A nanobody against a YchJ family metal-binding protein

The surface this nanobody covered on its target, a YchJ family metal-binding protein from an unclassified Thiomicrorhabdus, was a group of strands and adjoining loops, with aromatic and aliphatic side chains lying among polar ones. Any effect on binding described here may be plausible, but it was computed, like the structures, and never measured.

Target sequence: MIDEQECDCGSGKSFTECCGPILAGKKVAESAEALMRSRYCAFKRKNESYLLASWANETRPESIEFTPDLEWVKLQINGRKMGRKKDSEGWVTFVAHYRMGQSGLTGYLHEKSYFRKEADGLWRYVDGEVKSS

Starting nanobody: EVQLQASGGGLVQAGGSLRLSCAASGSISSDDPVAWYRQSPGKERELVAKSDDDKTYYADSVKGRFTISNDAAKNTVDLQMNSLKPEDTAVYYCNAVVLLNSRGVRSLKLVWGQGTQVTVSS

In silico complex, binder last:
């Protein structure tokens, strides 16, 4: 049996069975959660083009400035509202854990993200509400 | 732009106490990762204490003498230093990981500030 690296998104699936094909453009994310997981992996990999392509046009930044010293280490999905294959919008609440390499400081980002399935049938990130703490 | 400033340093006799404060021009919440460091001339910067991921850490050289705490009323992270020794003489400074928001674009940044001198005399 060939060992495959587990997907960084924490789904329990291998990267090649989870976010890998989505990042490579071989599959589309079929739910808001799948898009959220793929975008987490893209942030970890500093994949700007995927992040911008999966961002809704009206909220998309011109570019993404990645923090060089930051490593994302764990994603936890805490809640979902809609966002299934047949829905047209959805919300995903998550906690993403990080480590700052130089200082060794660790922390987490808690966000409720809003996603929309657009007219082309693709899920896109719209915006989110970050909880302090 | 968030900037940090450590304060509360000074000259104190061995056995004495000082309380340092780390303040930000923006907000630092009790959950933001924060660390205290010190550096003596000619030596590498060393981690003294940190509060992150809902846990605290203290260097062995200060454990039991120093206490890190958050002061929500003042929006500071403090370092209480008791039973000070000449070996604690150093410039002390803090850093924090802060969340910056600008029109929906968010980033996490490690911010350092100017330090405060602590001198412990024999």

Both chains are numbered sequentially, with no antibody scheme. At the outset, CDR1 and CDR2 gathered around the target's L105 and T106, while CDR3 reached across its L70, W72, Y98 and V130. Each design was made from, and compared with, the incumbent, the best design up to that point.

The first design carried K55G in CDR2, replacing a lysine that had no lasting contact with the target. Predicted affinity rose, and this became the incumbent. The glycine made no contact either, but nearby D53 gained a hydrogen bond to the target's H97, another backbone hydrogen bond to T106 and contact with G107. Glycine's conformational freedom may have let the loop settle against that strand.

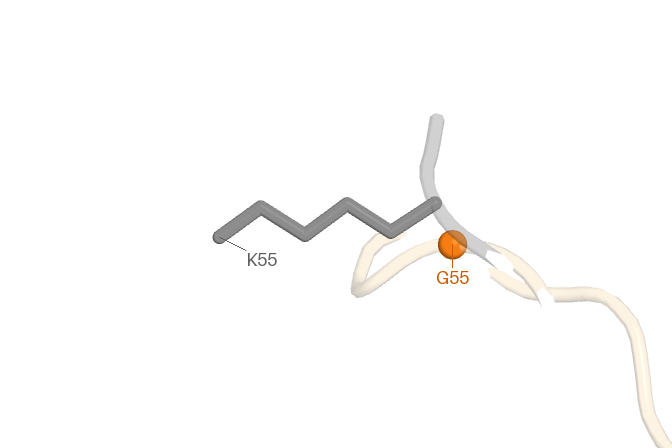
K55G is shown with no target residue near enough to draw; in the close-ups, old side chains are gray, new ones orange and target residues blue. Only one of the repeated predictions is pictured each time, with dashes for its possible hydrogen bonds; the text goes by what most predictions agree on, which may be fewer bonds.

Next came D53E with L108H. The aspartate held those contacts with the target's H97, T106 and G107, while the CDR3 leucine lay against L70, W72 and Y98 and bonded through its backbone to T67. Predicted affinity held level, so the incumbent stayed. The glutamate reached the target's Y108 but lost a backbone bond to T106, and the histidine kept the leucine's partners. Both may have been tolerated, or their effects may have cancelled.

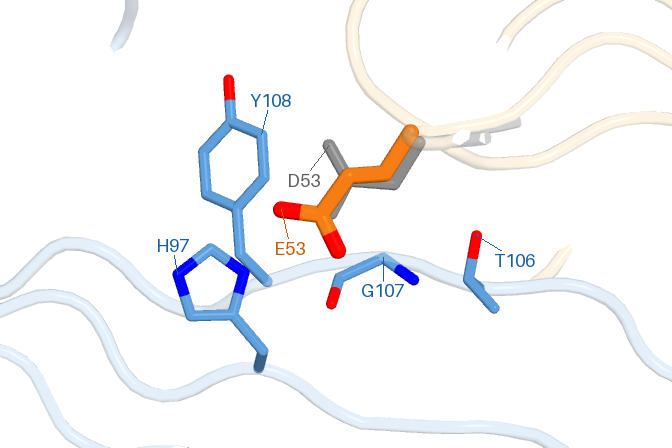
D53E is shown with the target's H97, T106, G107 and Y108.

D52E lengthened a CDR2 aspartate that rested on the target's L105 and T106 and hydrogen-bonded to the latter's side chain and backbone. Predicted affinity fell. The glutamate kept those bonds but left L105, and the binder's D53 and D54 each lost a backbone bond to T106. The extra methylene probably pushed the loop off the strand.

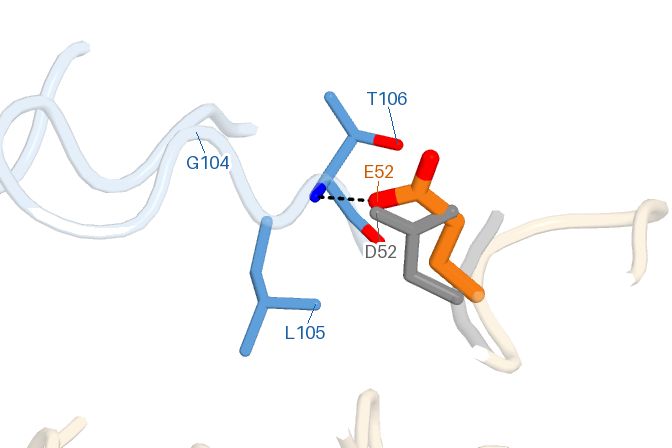
D52E is shown with the target's G104, L105 and T106.

D52Y put an aromatic ring in place of the same aspartate, beside the target's L105 and T106. The fall in predicted affinity was steep, and the nanobody could not be placed reliably. Taken with the glutamate, this suggested a site with room only for a short side chain.

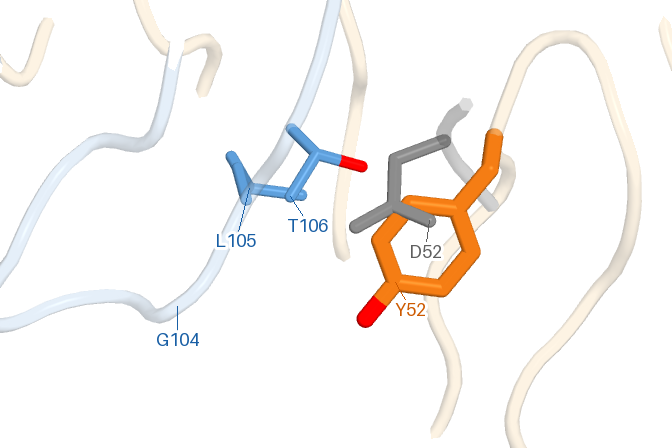
D52Y, laid onto the incumbent's pose, is shown with the target's G104, L105 and T106.

L99T and L108M changed two CDR3 leucines, the first touching the target's L109 and V130, the second its L70, W72 and Y98. Predicted affinity was essentially unchanged, and neither was kept. The threonine had no stable contact, whereas the methionine retained the old partners and added the target's L109. That gain, with new hydrogen bonds from the binder's D31 and D54, may have offset the loss.

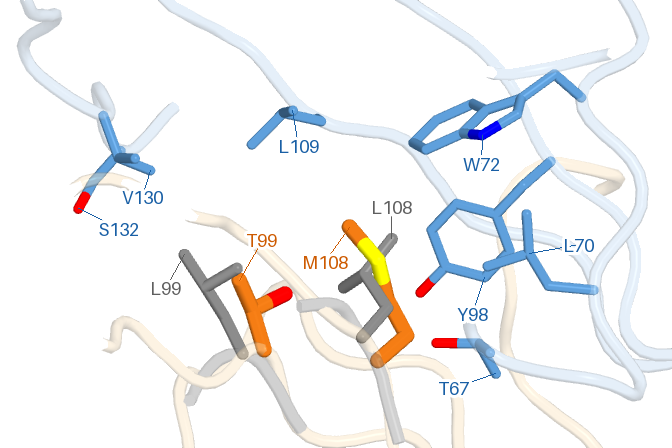
L108M and L99T are shown with target residues including L70, W72, Y98, L109 and V130.

D54L replaced a CDR2 aspartate that leaned on the target's T106 and made a backbone hydrogen bond to it. Predicted affinity fell sharply. No dependable binding geometry emerged, so the cause was uncertain, but aspartate often stabilizes tight turns, and leucine may have disturbed this one.

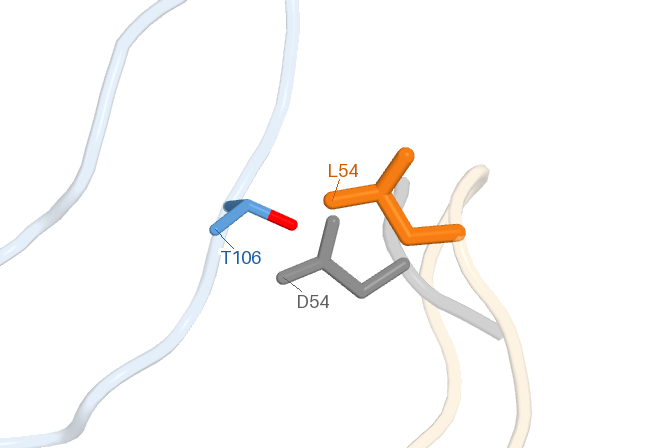
D54L, laid onto the incumbent's pose, is shown with the target's T106.

V34F and L99Y introduced aromatics for a CDR1 valine that only grazed the target's L105 and for the leucine against L109 and V130. This time predicted affinity fell. Each ring kept its predecessor's contacts, but the binder's A35 came away from the target's L105, and its R106 from V130. Added bulk at either site could have displaced those residues.

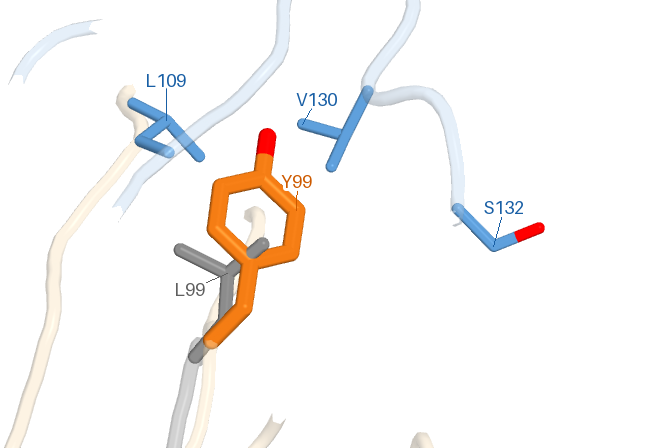
L99Y is shown with the target's L109, V130 and S132.

P33L came together with S51I. The CDR1 proline sat against the target's L105 and T106, and the CDR2 serine just brushed L105. A large fall in predicted affinity followed, with no trustworthy model of the complex. Losing proline's rigidity or crowding the base of CDR2 might each explain it.

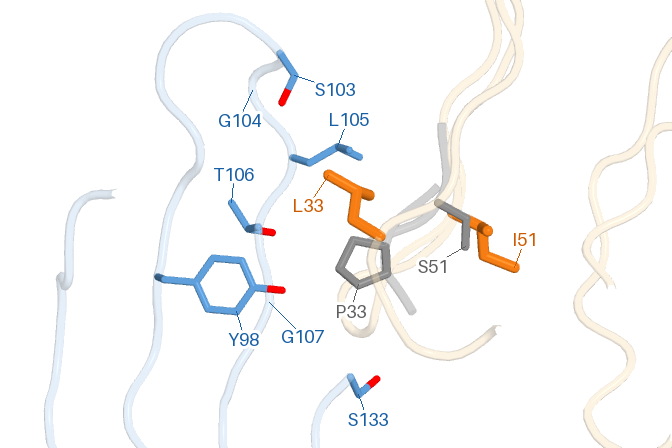
P33L and S51I, laid onto the incumbent's pose, are shown with target residues including Y98, L105 and T106.

D53S was paired with R106N. The aspartate bonded to the target's H97 and T106, while the CDR3 arginine formed a salt bridge with E111, bonded to Y125 and touched V130. Predicted affinity rose, and both mutations entered the incumbent. The serine gave up H97 but bonded to the target's T106 side chain and the backbone of T106 and G107, and met Y108. The asparagine merely skimmed W72, while the binder's L99 shifted from the target's L109 toward K131. A small hydroxyl fitting close to the strand was a plausible reason, though the two mutations were never separated.

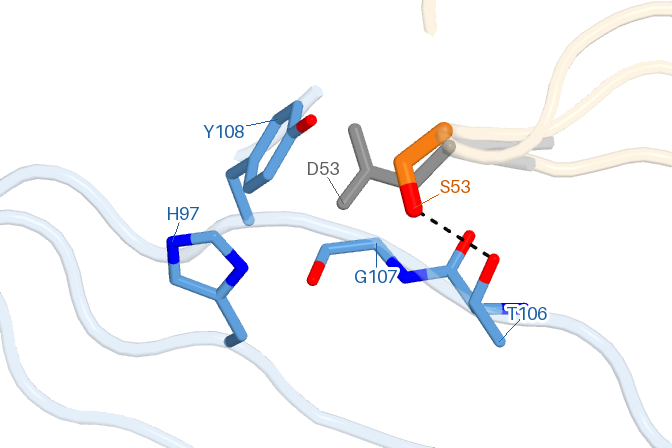
D53S is shown with the target's H97, T106, G107 and Y108.

L110R placed a charge at the end of CDR3, where leucine lay against the target's M100 and S103. Predicted affinity fell. The arginine kept M100 and formed a salt bridge with the target's D69, but lost S103. An exposed ion pair probably repaid too little for giving up the leucine's nonpolar fit.

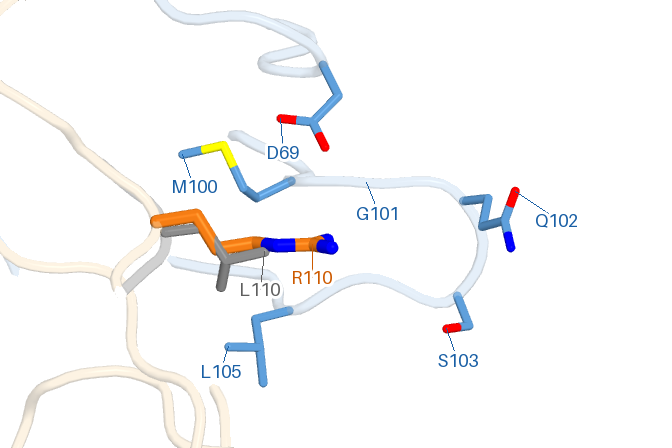
L110R is shown with target residues including D69, M100 and S103.

L99I and L108I swapped both leucines for their isomer. By now the first touched the target's V130, K131 and S132, and the second L70, W72, Y98 and L109. The pair brought a fall in predicted affinity. I99 traded its partners for the target's L109, which I108 no longer reached. With hydrophobicity nearly unchanged, branching close to the backbone was the likely problem at one or both sites.

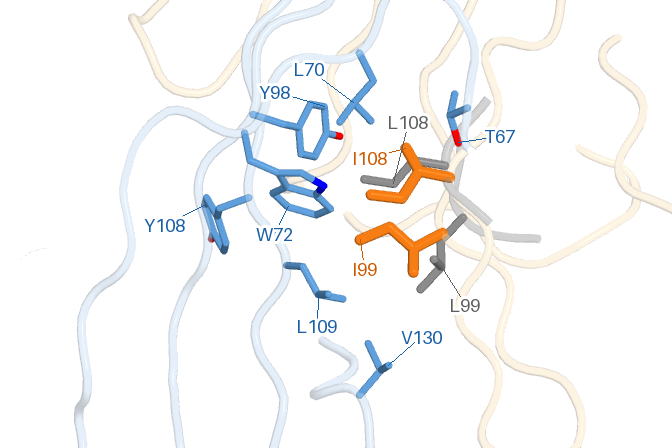
L108I and L99I are shown with target residues including L70, W72, Y98, L109 and V130.

L99S and L108E made the same leucines polar, one facing the target's V130 and the other the patch around W72. Predicted affinity fell a long way, and the binding mode became uncertain. Since threonine and histidine had been accommodated at these respective positions, burying glutamate's charge was the stronger suspect, though the serine could have contributed.

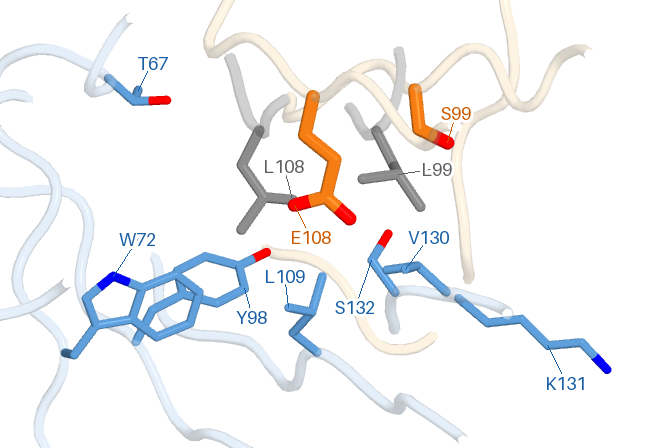
L108E and L99S, laid onto the incumbent's pose, are shown with target residues including W72, Y98, L109 and V130.

S53R and V97I enlarged the serine bonded to the target's T106 and G107 and a CDR3 valine nestled against Y98, M100 and L105. Predicted affinity fell heavily. The arginine bonded to the target's H97 and kept the backbone pairing with T106, but lost the serine's other hydrogen bonds. The isoleucine retained the valine's partners, and the binder's P33 left T106. Lost bonds, positive charge or crowding at the valine site could all have played a part.

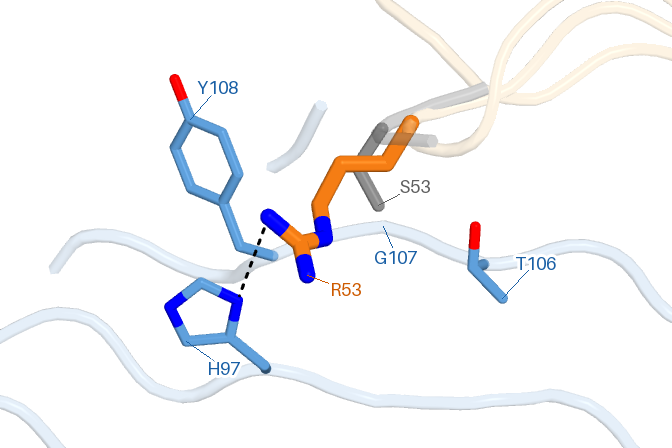
S53R is shown with the target's H97, T106, G107 and Y108.

P33G and D54G removed the proline ring from the target's L105 and T106, and the aspartate side chain from T106. Here too the fall in predicted affinity was large. G33 hardly reached L105, and G54 kept only the backbone bond. Lost packing and looser loops were likely causes, although neither mutation could be blamed alone.

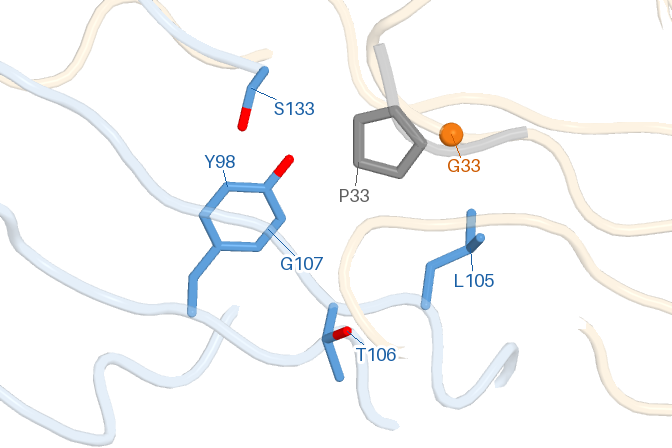
P33G is shown with the target's Y98, L105, T106, G107 and S133.

D32N and S107V altered a CDR1 aspartate that lightly touched the target's S132 and a CDR3 serine with no persistent partner. Predicted affinity rose, and both were kept. The asparagine made no lasting contact, and the valine only brushed the target's E65 and T67. Elsewhere, the binder's K50 bonded to the backbone of the target's S103, N106 met V130, and K109 formed a salt bridge with E65, while P33 left T106 and S53 stopped resting on G107. The benefit appeared indirect, perhaps from valine favoring an extended CDR3 backbone or from the removal of a negative charge.

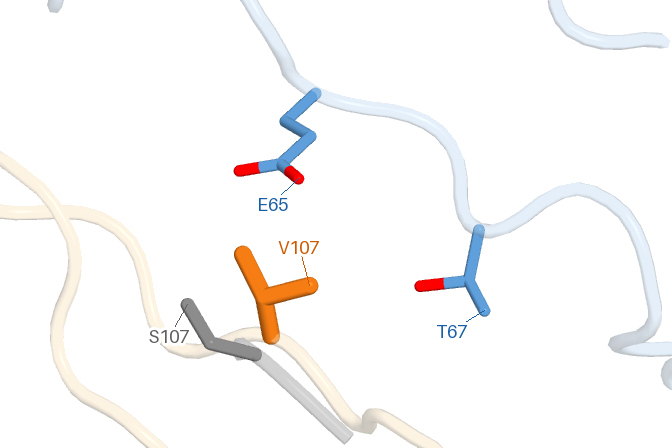
S107V is shown with the target's E65 and T67.

That design was the best overall. It carried D32N, D53S, K55G, R106N and S107V, and had a confidently modelled interface and a predicted affinity far above the start.

Final nanobody: EVQLQASGGGLVQAGGSLRLSCAASGSISSDNPVAWYRQSPGKERELVAKSDSDGTYYADSVKGRFTISNDAAKNTVDLQMNSLKPEDTAVYYCNAVVLLNSRGVNVLKLVWGQGTQVTVSS

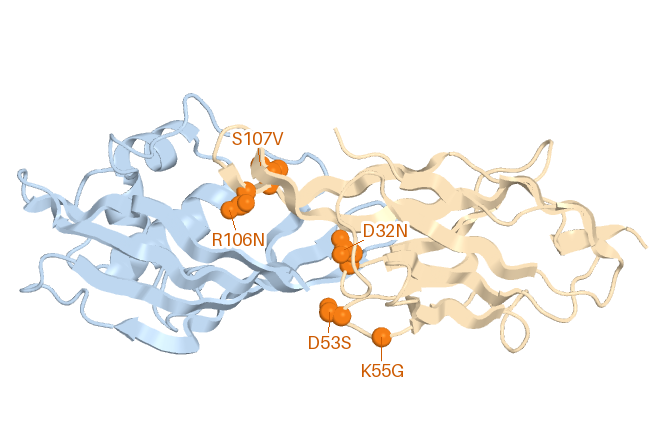
The final complex is shown with the target pale blue, the binder pale orange and side chains differing from the start as orange spheres.

The predictions favored a binder that fitted closely along the target's L105 to Y108. In CDR2, that meant short polar side chains, with aspartate at 52 and 54 and serine at 53 bonding around the target's T106, followed by glycine at 55. The binder's P33, A35 and V97 supplied compact nonpolar cover for the target's L105.

In CDR3, the predictions favored leucine at 108 against the target's L70, W72 and Y98, at 99 against V130 and at 110 against M100, although methionine and histidine at 108 each appeared in a design that held level. They disfavored larger side chains at binder position 52, leucine at 54 and arginine at 110. From paired mutations, and so less certainly, they argued against replacing P33, putting arginine at 53 or placing an acid at 108. Salt bridges were a poor guide, since predicted affinity rose in a design that lost one and fell in another that gained one, while positions with little direct contact proved worth exploring.